The binder covers a patch of a Halomicroarcula response regulator formed by two helical segments and the loops leading into them, a surface that mixes hydrophobic, polar and charged side chains.

Target sequence: MGCVEVGTGSSDAGESHRVLVVDDNQALAAVVAESLEQIDSELRTSCTTEPADALRRLREGCVDCLVTDYEMPDLDGLALVDRDGTDTPFVVFTQRRDDGIARAVADRGGAYLRKGASREQYRRLATLVRDQLGR

Starting binder: MKILLKILKILFRILKKIQLRMLKPEDKNSDKGDEIFKITLELILIVAKIIQKVEKKLKKLNQ

The predicted pose of the binder on its target:
């Protein structure tokens, strides 16, 4: 089951970038995904609460940038990135402030942003996603 | 219980619309707007949790 709606003729079409949001809180994952699309019309987002589903979609080549929570019950966000194996650009968006996690994210080429409830924080997330897509 | 679920889903949709409107580029940042955005997000998460509980209860009653 691949990303049937896109990916076939998308060689430099200048179309949307596909972003997958992973968070074990379904409502929050949906809000983050929808917020990114509202802020940046070139982003096409989807979300999942299950790291296994996220891994499958990453390996199918359907995701241009990953936005993942760190603290998830079965598989944390860095473990998800490590198991991915596709070098998909990513942003860790998490409640936890931890210099060790931020360093571990940076070591893997990702961006780190702490969760917040402000509009500025969501706009900042969108900027980091675009920065990652430019790599 | 079905009626309650319908009302909750309408409320959830309205809250999400408010949230997304506040993210439009033409909506300028302000301290009051930021507080409303935060409260709206908290309400969305609470209402979503209540909807999940009501749906789960309705499934049990139909079994």
């Amino acid at each position: 089951m691949g990303c049937v709606e896109v990916g076939t003729g998308s060689s430099d079409a200048g179309e949307s970038h596909r972003v997958l949001v992973v968070d074990d809180n379904q409502a929050l994952a949906a809000v983050v995904a929808e917020s990114l699309e509202q802020i940046d019309s070139e982003l096409r987002t989807s979300c999942t609460t299950e790291p296994a589903d996220a891994l499958r979609r990453l390996r199918e080549g359907c995701v241009d940038c990953l936005v993942t929570d760190y603290e998830m019950p079965d598989l944390d966000g860095l473990a998800l990135v490590d198991r991915d194996g596709t070098d998909t650009p990513f942003v860790v968006f998490t409640q936890r402030r931890d210099d060790g996690i931020a360093r571990a994210v940076a070591d893997r080429g990702g961006a780190y942003l702490r969760k917040g409830a402000s509009r500025e924080q969501y706009r900042r997330l969108a900027t980091l996603v675009r920065d990652q897509l430019g790599r | 219980m079905k009626i309650l679920l319908k009302i909750l889903k309408i409320l959830f949709r309205i809250l999400k619309k408010i949230q997304l409107r506040m993210l439009k580029p033409e909506d300028k940042n302000s301290d009051k707007g930021d507080e409303i955005f935060k409260i709206t997000l908290e309400l969305i998460l609470i209402v979503a949790k209540i909807i999940q509980k009501v749906e789960k209860k309705l499934k049990k009653l139909n079994q």

The binder has two helices joined by a loop. Its first helix lies along the target's Glu34, Ser35, Gln38 and Ile39, its loop approaches Arg119 and Arg123, and its second helix runs from Arg119 toward Ala27 and Leu28. All structures and binding effects described here are computed and would need experiments to confirm them. Each trial modifies the incumbent, the best design so far, and is compared with it.

Trial 1 applies M22I/F37Y/A48P. The binder's Met22 rests against the target's Arg119 and forms a backbone hydrogen bond with it, Phe37 contacts the target's Ala117, Ser118, Arg119 and Tyr122, and Ala48 grazes its Ala27. Predicted affinity falls sharply, and no reliable complex emerges. Proline may disrupt the second helix, but the three effects cannot be separated.

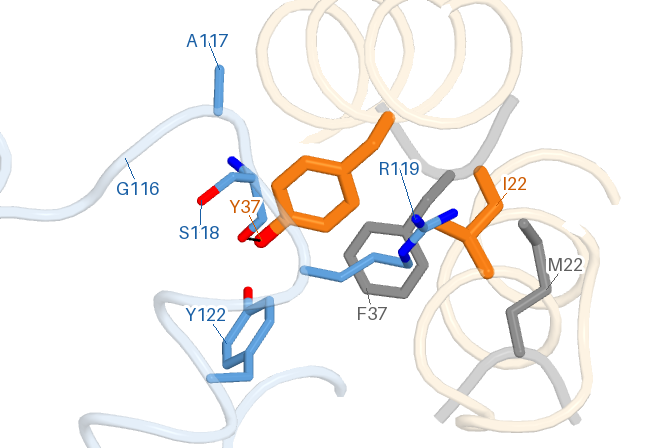
F37Y and M22I near the target's Ala117, Arg119 and Tyr122, with old side chains in gray, new ones in orange and target residues in blue. In every panel, a dashed line is a polar contact in that particular model; the text goes by what most predictions agree on, which may be fewer bonds.

Trial 2 combines K24L/D34E/F37Y. Besides Phe37, this alters the binder's Lys24, which has a backbone hydrogen bond with the target's Arg123, and Asp34, which forms a salt bridge with its Arg119. Predicted affinity is essentially unchanged, so the starting design remains the incumbent. The new leucine meets the target's Gln38, the glutamate keeps the salt bridge and adds a hydrogen bond to the Arg119 backbone, and the tyrosine retains the phenylalanine's neighbors. Gains and losses may be cancelling.

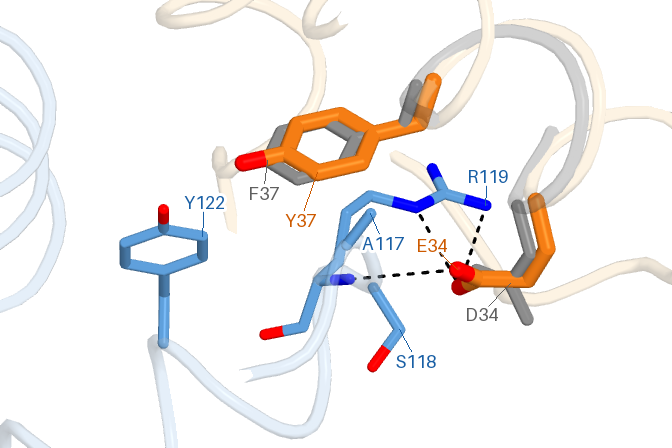
F37Y and D34E beside the target's Ser118, Arg119 and Tyr122.

Trial 3 tests L20F, a first-helix position where leucine lies against the target's Glu34 and Gln38. The variant underperforms in silico. Phenylalanine reaches the same residues, which suggests that its rigid ring adds bulk without improving the fit.

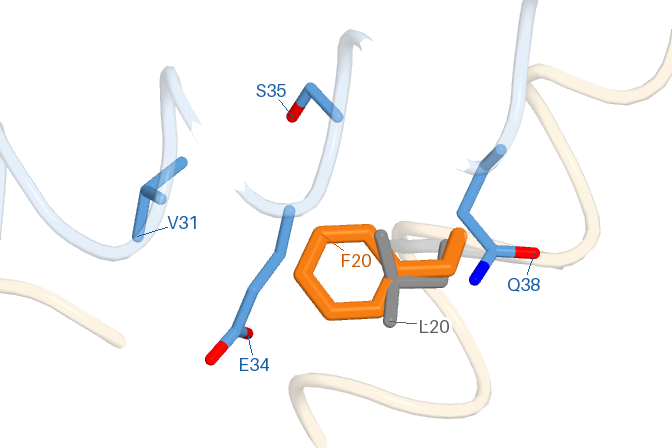
L20F with the target's Glu34, Ser35 and Gln38.

In trial 4, K16N/K28D/S30W replaces the binder's Lys16, a salt-bridge partner of the target's Glu34, and two loop residues that only brush the target's Arg119. Predicted affinity decreases. Asparagine hydrogen-bonds to Glu34, the aspartate pairs with the target's Arg123, and tryptophan stays peripheral. The new ion pair evidently does not offset the cost, whichever replacement causes it.

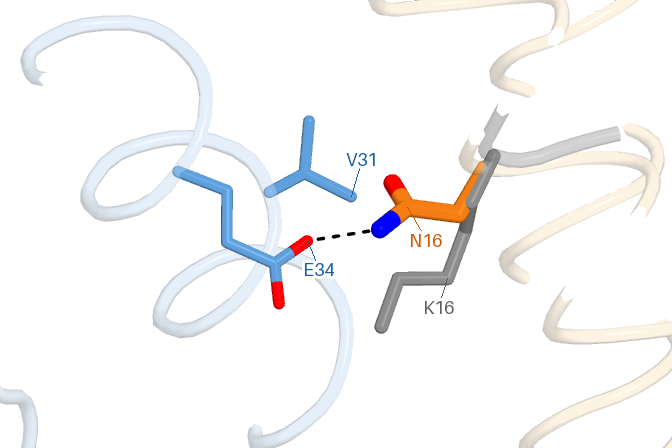
K16N near the target's Val31 and Glu34.

Trial 5 introduces L20M/D31K/G33A. The binder's Leu20 contacts the target's Glu34 and Gln38, while on the second helix Asp31 has no stable partner and Gly33 skims the target's Arg119. Predicted affinity increases, and this variant becomes the incumbent. Methionine adds the target's Ser35 to its contacts. Elsewhere, the binder's Phe12 and Ile44 reach the target's Ala27 and Val31, respectively, and Lys28 gains a backbone hydrogen bond with Arg119. The flexible methionine may follow the surface better, and alanine may stabilize the helix, but neither is tested alone.

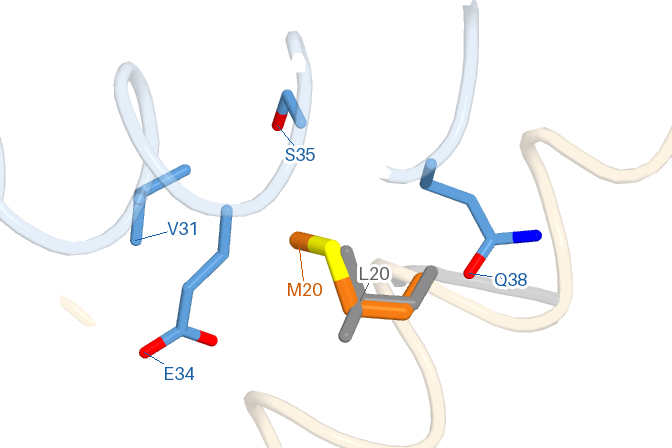
L20M with the target's Val31, Glu34, Ser35 and Gln38.

Trial 6, A33W/D34W/L45W, changes the second helix. The binder's Ala33 lies at the edge of the target's Arg119, Asp34 forms a salt bridge with that arginine, and Leu45 contacts the target's Leu28. The variant underperforms badly in silico and has no dependable binding mode. Crowding by the large rings and loss of the salt bridge are both plausible causes.

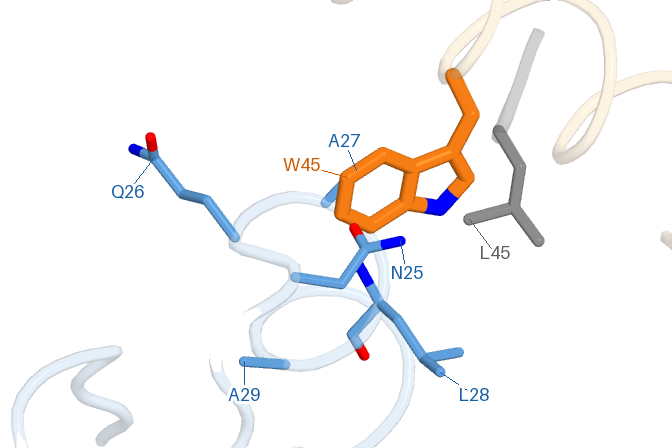
L45W, laid onto the earlier design's pose, near the target's Asn25, Ala27 and Leu28.

Trial 7 makes the replacement L41M, where the second-helix leucine sits against the target's Val31 and Ala117. Predicted affinity falls. Methionine keeps those contacts and also reaches the target's Tyr122, so lost contacts do not explain the result. The compact, branched leucine may simply fit this space better.

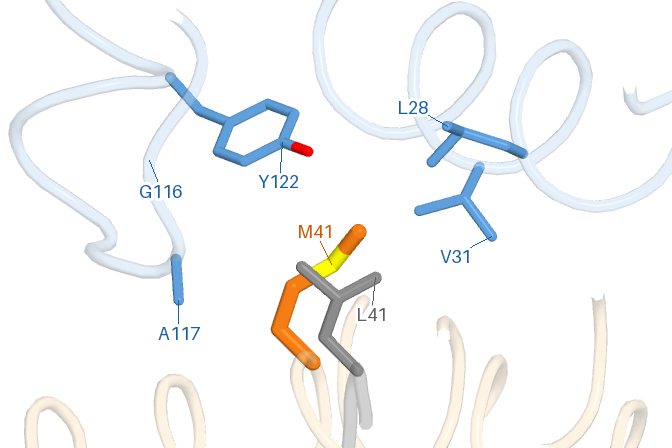
L41M among the target's Val31, Ala117 and Tyr122.

Trial 8 examines M20V, replacing the methionine that spans the target's Glu34, Ser35 and Gln38. The result is a decrease in predicted affinity. Valine no longer reaches Ser35, and both its shorter length and its lower helix propensity probably count against it.

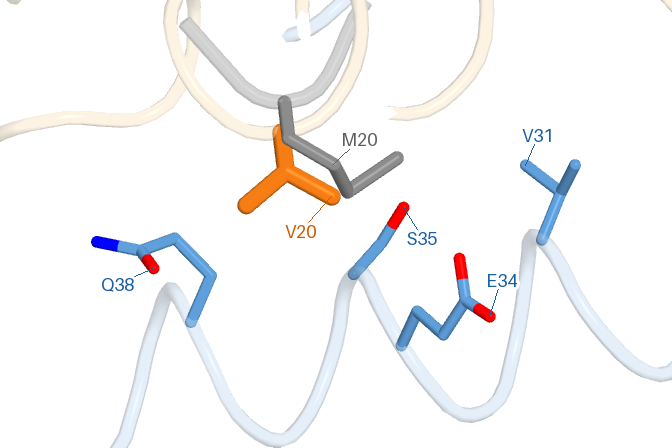
M20V beside the target's Glu34, Ser35 and Gln38.

Trial 9 isolates F37Y, at the ring that contacts the target's Ala117, Ser118, Arg119 and Tyr122. Predicted affinity decreases steeply. Tyrosine has the same neighbors, so the contacts offer no explanation, although its hydroxyl may be costly to bury. That cost would have to depend on context, since the same replacement accompanies an unchanged outcome in trial 2.

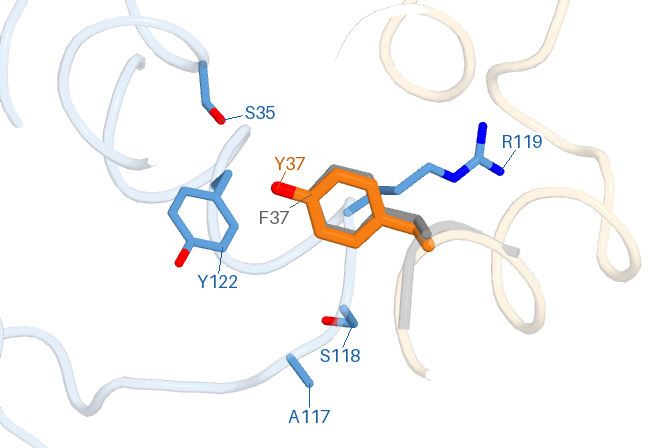
F37Y with the target's Ala117, Ser118, Arg119 and Tyr122.

Trial 10 tries L45F at the second helix's contact with the target's Leu28. The variant underperforms in silico by a wide margin. Phenylalanine still touches Leu28, leaving the cause unclear. Limited room for an aromatic ring would fit both this result and the tryptophan variant of trial 6.

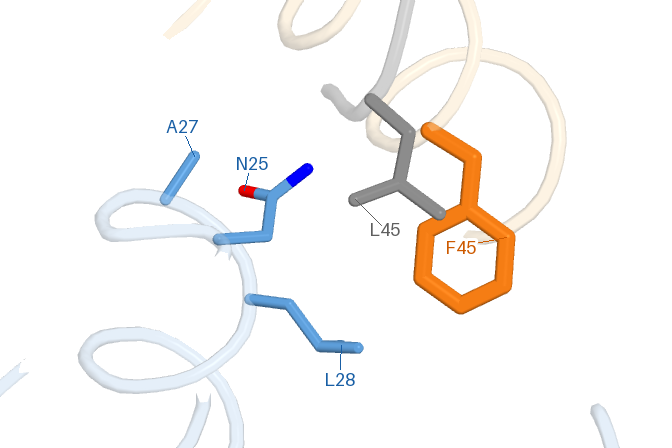
L45F near the target's Asn25, Ala27 and Leu28.

In trial 11, L41F replaces the leucine between the target's Val31 and Ala117. Predicted affinity falls. The ring leaves Val31 and lies against the target's Gly116, Ala117 and Tyr122. The binder's Phe12, Gln19 and Ala48 gain contacts, while Leu23, Lys38 and Ile44 lose some. The larger side chain appears to shift the interface, again suggesting that leucine has the better shape.

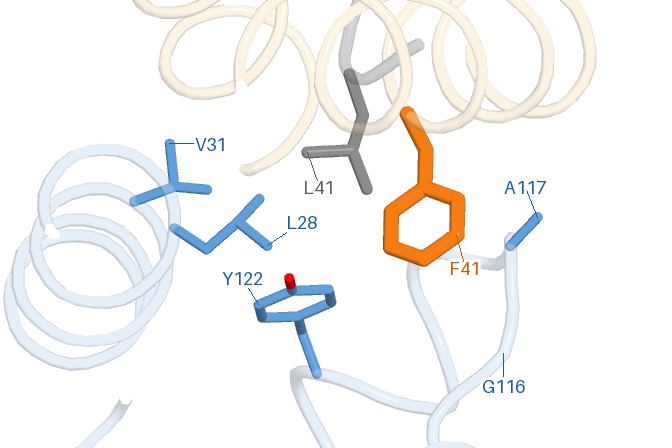
L41F with the target's Val31, Gly116, Ala117 and Tyr122.

Trial 12 tests F37D, at the phenylalanine bordered by the target's Ala117, Ser118, Arg119 and Tyr122. A large fall in predicted affinity follows, and the complex cannot be modelled with confidence. Although the target's arginine is close, a small charged side chain apparently cannot substitute for a broad nonpolar ring.

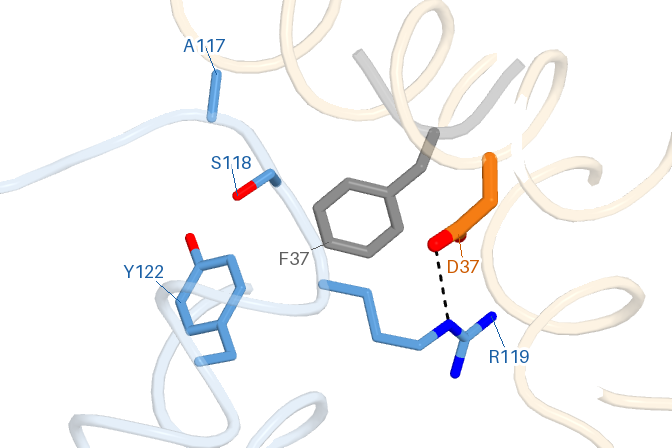
F37D beside the target's Ala117, Arg119 and Tyr122.

Trial 13 applies M20P to the first helix, where methionine contacts the target's Glu34, Ser35 and Gln38. Predicted affinity decreases greatly. Proline retains only Gln38, and the binder's Lys16 loses its packing and salt bridge with Glu34. Because proline cannot donate a backbone hydrogen bond, it probably distorts the helix and displaces the preceding turn.

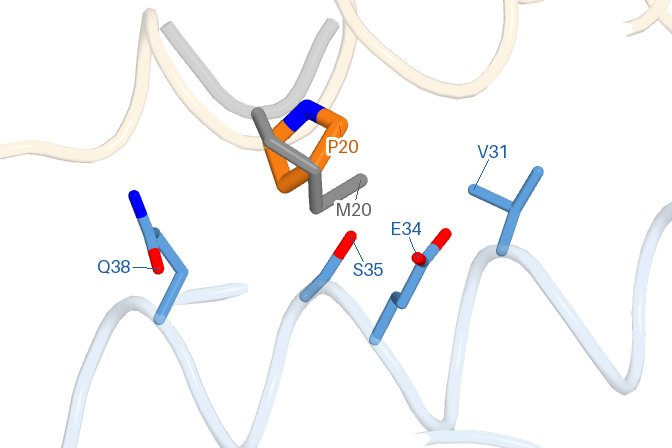
M20P near the target's Glu34, Ser35 and Gln38.

Trial 14 makes the replacement K16F. The binder's lysine lies along the target's Glu34 and forms a salt bridge with it. The variant outperforms the incumbent in silico and takes its place. Phenylalanine covers the target's Ala30, Val31 and Glu34, and the binder's Met20 now reaches Val31 too. Burying this nonpolar patch is probably worth more than an exposed ion pair, which must compete with water.

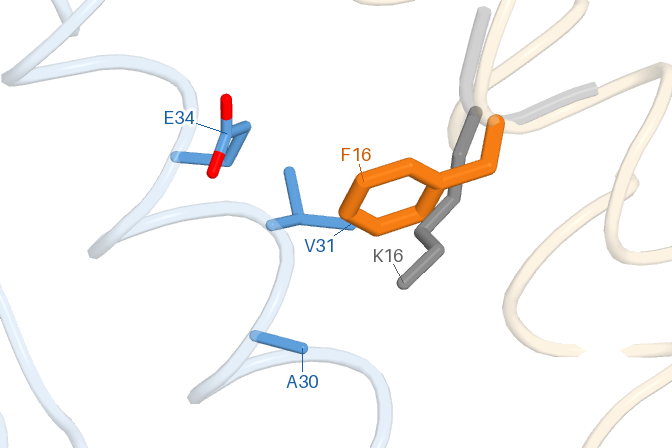
K16F with the target's Ala30, Val31 and Glu34.

Trial 15 combines F16D/F37M/L41M. The binder's Phe16 covers the target's Ala30, Val31 and Glu34, Phe37 contacts its Ala117, Ser118, Arg119 and Tyr122, and Leu41 meets its Val31 and Ala117. Predicted affinity falls substantially. The aspartate puts a negative charge near Glu34, Met37 keeps only Ser118 and Arg119, and Met41 trades Val31 for Tyr122. The binder's Met20 and Ile44 also lose the target's Val31, though Phe12 gains it. Repulsion and poorer packing probably both contribute.

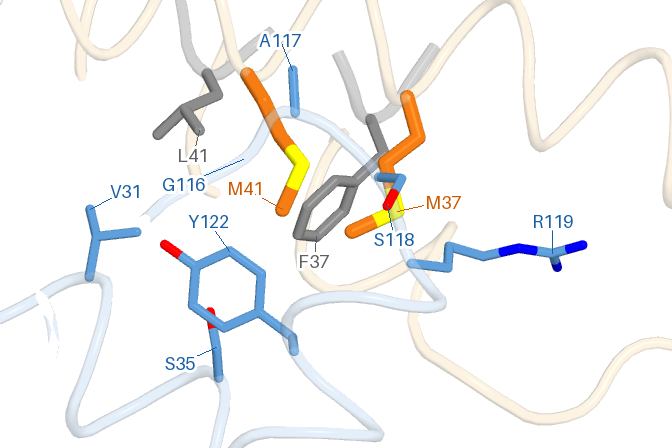
F37M and L41M among the target's Val31, Ala117, Arg119 and Tyr122.

Trial 16 introduces L23Q/D27N/F37Y. Along with Phe37, it alters the binder's Leu23, which contacts the target's Ser35, Gln38, Ile39 and Arg119, and Asp27, which has a backbone hydrogen bond with Arg119. The variant underperforms severely in silico, with no credible bound arrangement. Glutamine may suit the leucine's site poorly, but F37Y alone is already very costly in trial 9, so the other effects remain uncertain.

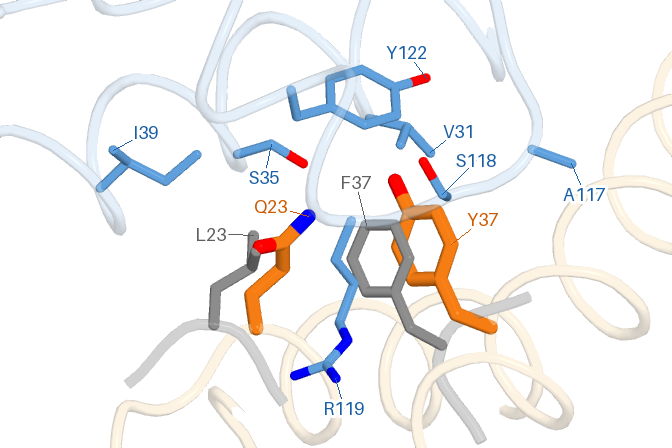
F37Y and L23Q near the target's Ser35, Ile39, Arg119 and Tyr122.

Trial 17 applies K28P/K38A/L43G. The binder's Lys28 has a backbone hydrogen bond with the target's Arg119, Lys38 lies against its Ala117 and Ser118, and Leu43 has no consistent target partner. The decrease in predicted affinity is large. Proline preserves the hydrogen bond, but alanine only grazes Ala117, and the binder's Leu23 loses Arg119. Reduced packing may be responsible, as may a glycine that weakens the second helix.

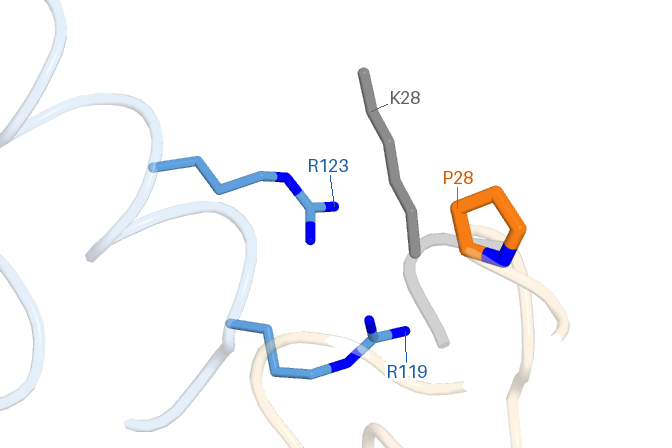
K28P beside the target's Arg119 and Arg123.

In trial 18, D27A/K28F/K38D replaces two loop residues that have backbone hydrogen bonds with the target's Arg119, plus the lysine against its Ala117 and Ser118. Predicted affinity falls far below the incumbent's. Phenylalanine keeps its hydrogen bond, but the new alanine and the binder's Ser30 lose theirs, and the aspartate reaches only Ala117. The binder's Leu23 and Ile44 also lose contacts. A looser hold on Arg119 and the shorter side chain at binder position 38 are both possible causes.

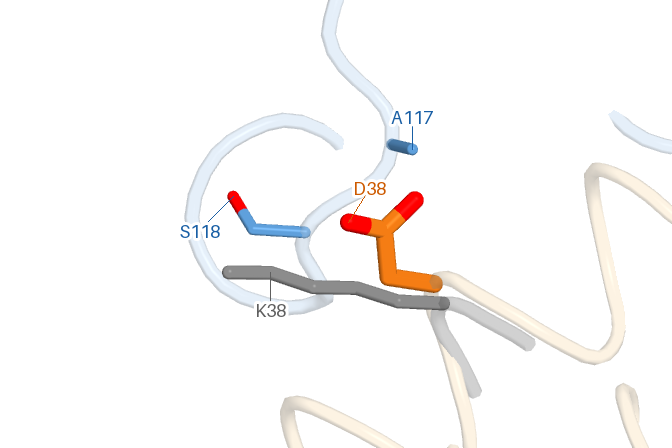
K38D near the target's Ala117 and Ser118.

Trial 19 tests I50M, a second-helix position with no persistent target contact. Predicted affinity holds about level, and the incumbent stays. Methionine also remains clear of the target, consistent with a conservative replacement outside the interface.

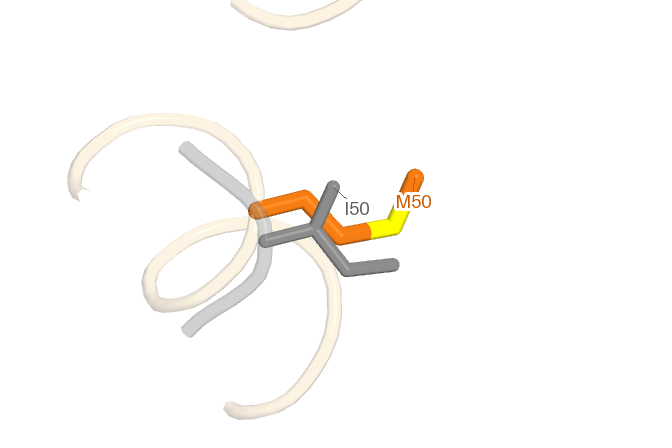
I50M, with no target residue close enough to be drawn.

The best design overall is that of trial 14, which carries K16F/L20M/D31K/G33A. Its predicted affinity is far higher than the starting design's, and its interface is modelled with confidence.

Final binder: MKILLKILKILFRILFKIQMRMLKPEDKNSKKADEIFKITLELILIVAKIIQKVEKKLKKLNQ

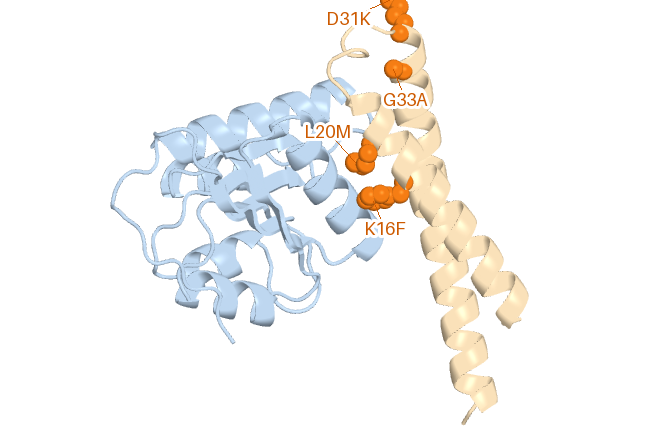
The whole final complex, with the target in pale blue, the binder in pale orange and side chains that differ from the start as orange spheres.

Against this target, the predictions favor close-fitting nonpolar coverage around its Val31. On the binder's first helix, that means an aromatic ring at position 16 over the target's Ala30, Val31 and Glu34, and a long, flexible methionine at 20 extending to Ser35 and Gln38. The binder's Phe12 and Leu23 flank these, although neither is tested alone. On the second helix, the predictions favor phenylalanine at 37 beside the target's Arg119 and Tyr122, and leucines at 41 and 45 against its Val31 and Leu28, with the binder's Ile44 also meeting Val31.

The polar side of the modelled interface centers on the target's Arg119, held by an acidic side chain at binder position 34 and by backbone hydrogen bonds involving binder residues 22, 27, 28 and 30. Evidence for keeping these contacts, and the binder's long Lys38, comes only from combined replacements. The predictions argue against helix proline, aromatic rings at binder positions 20, 41 and 45, a short side chain at 20, methionine at 41, polar or charged groups at 37 and, less certainly, negative charge facing the target's Glu34.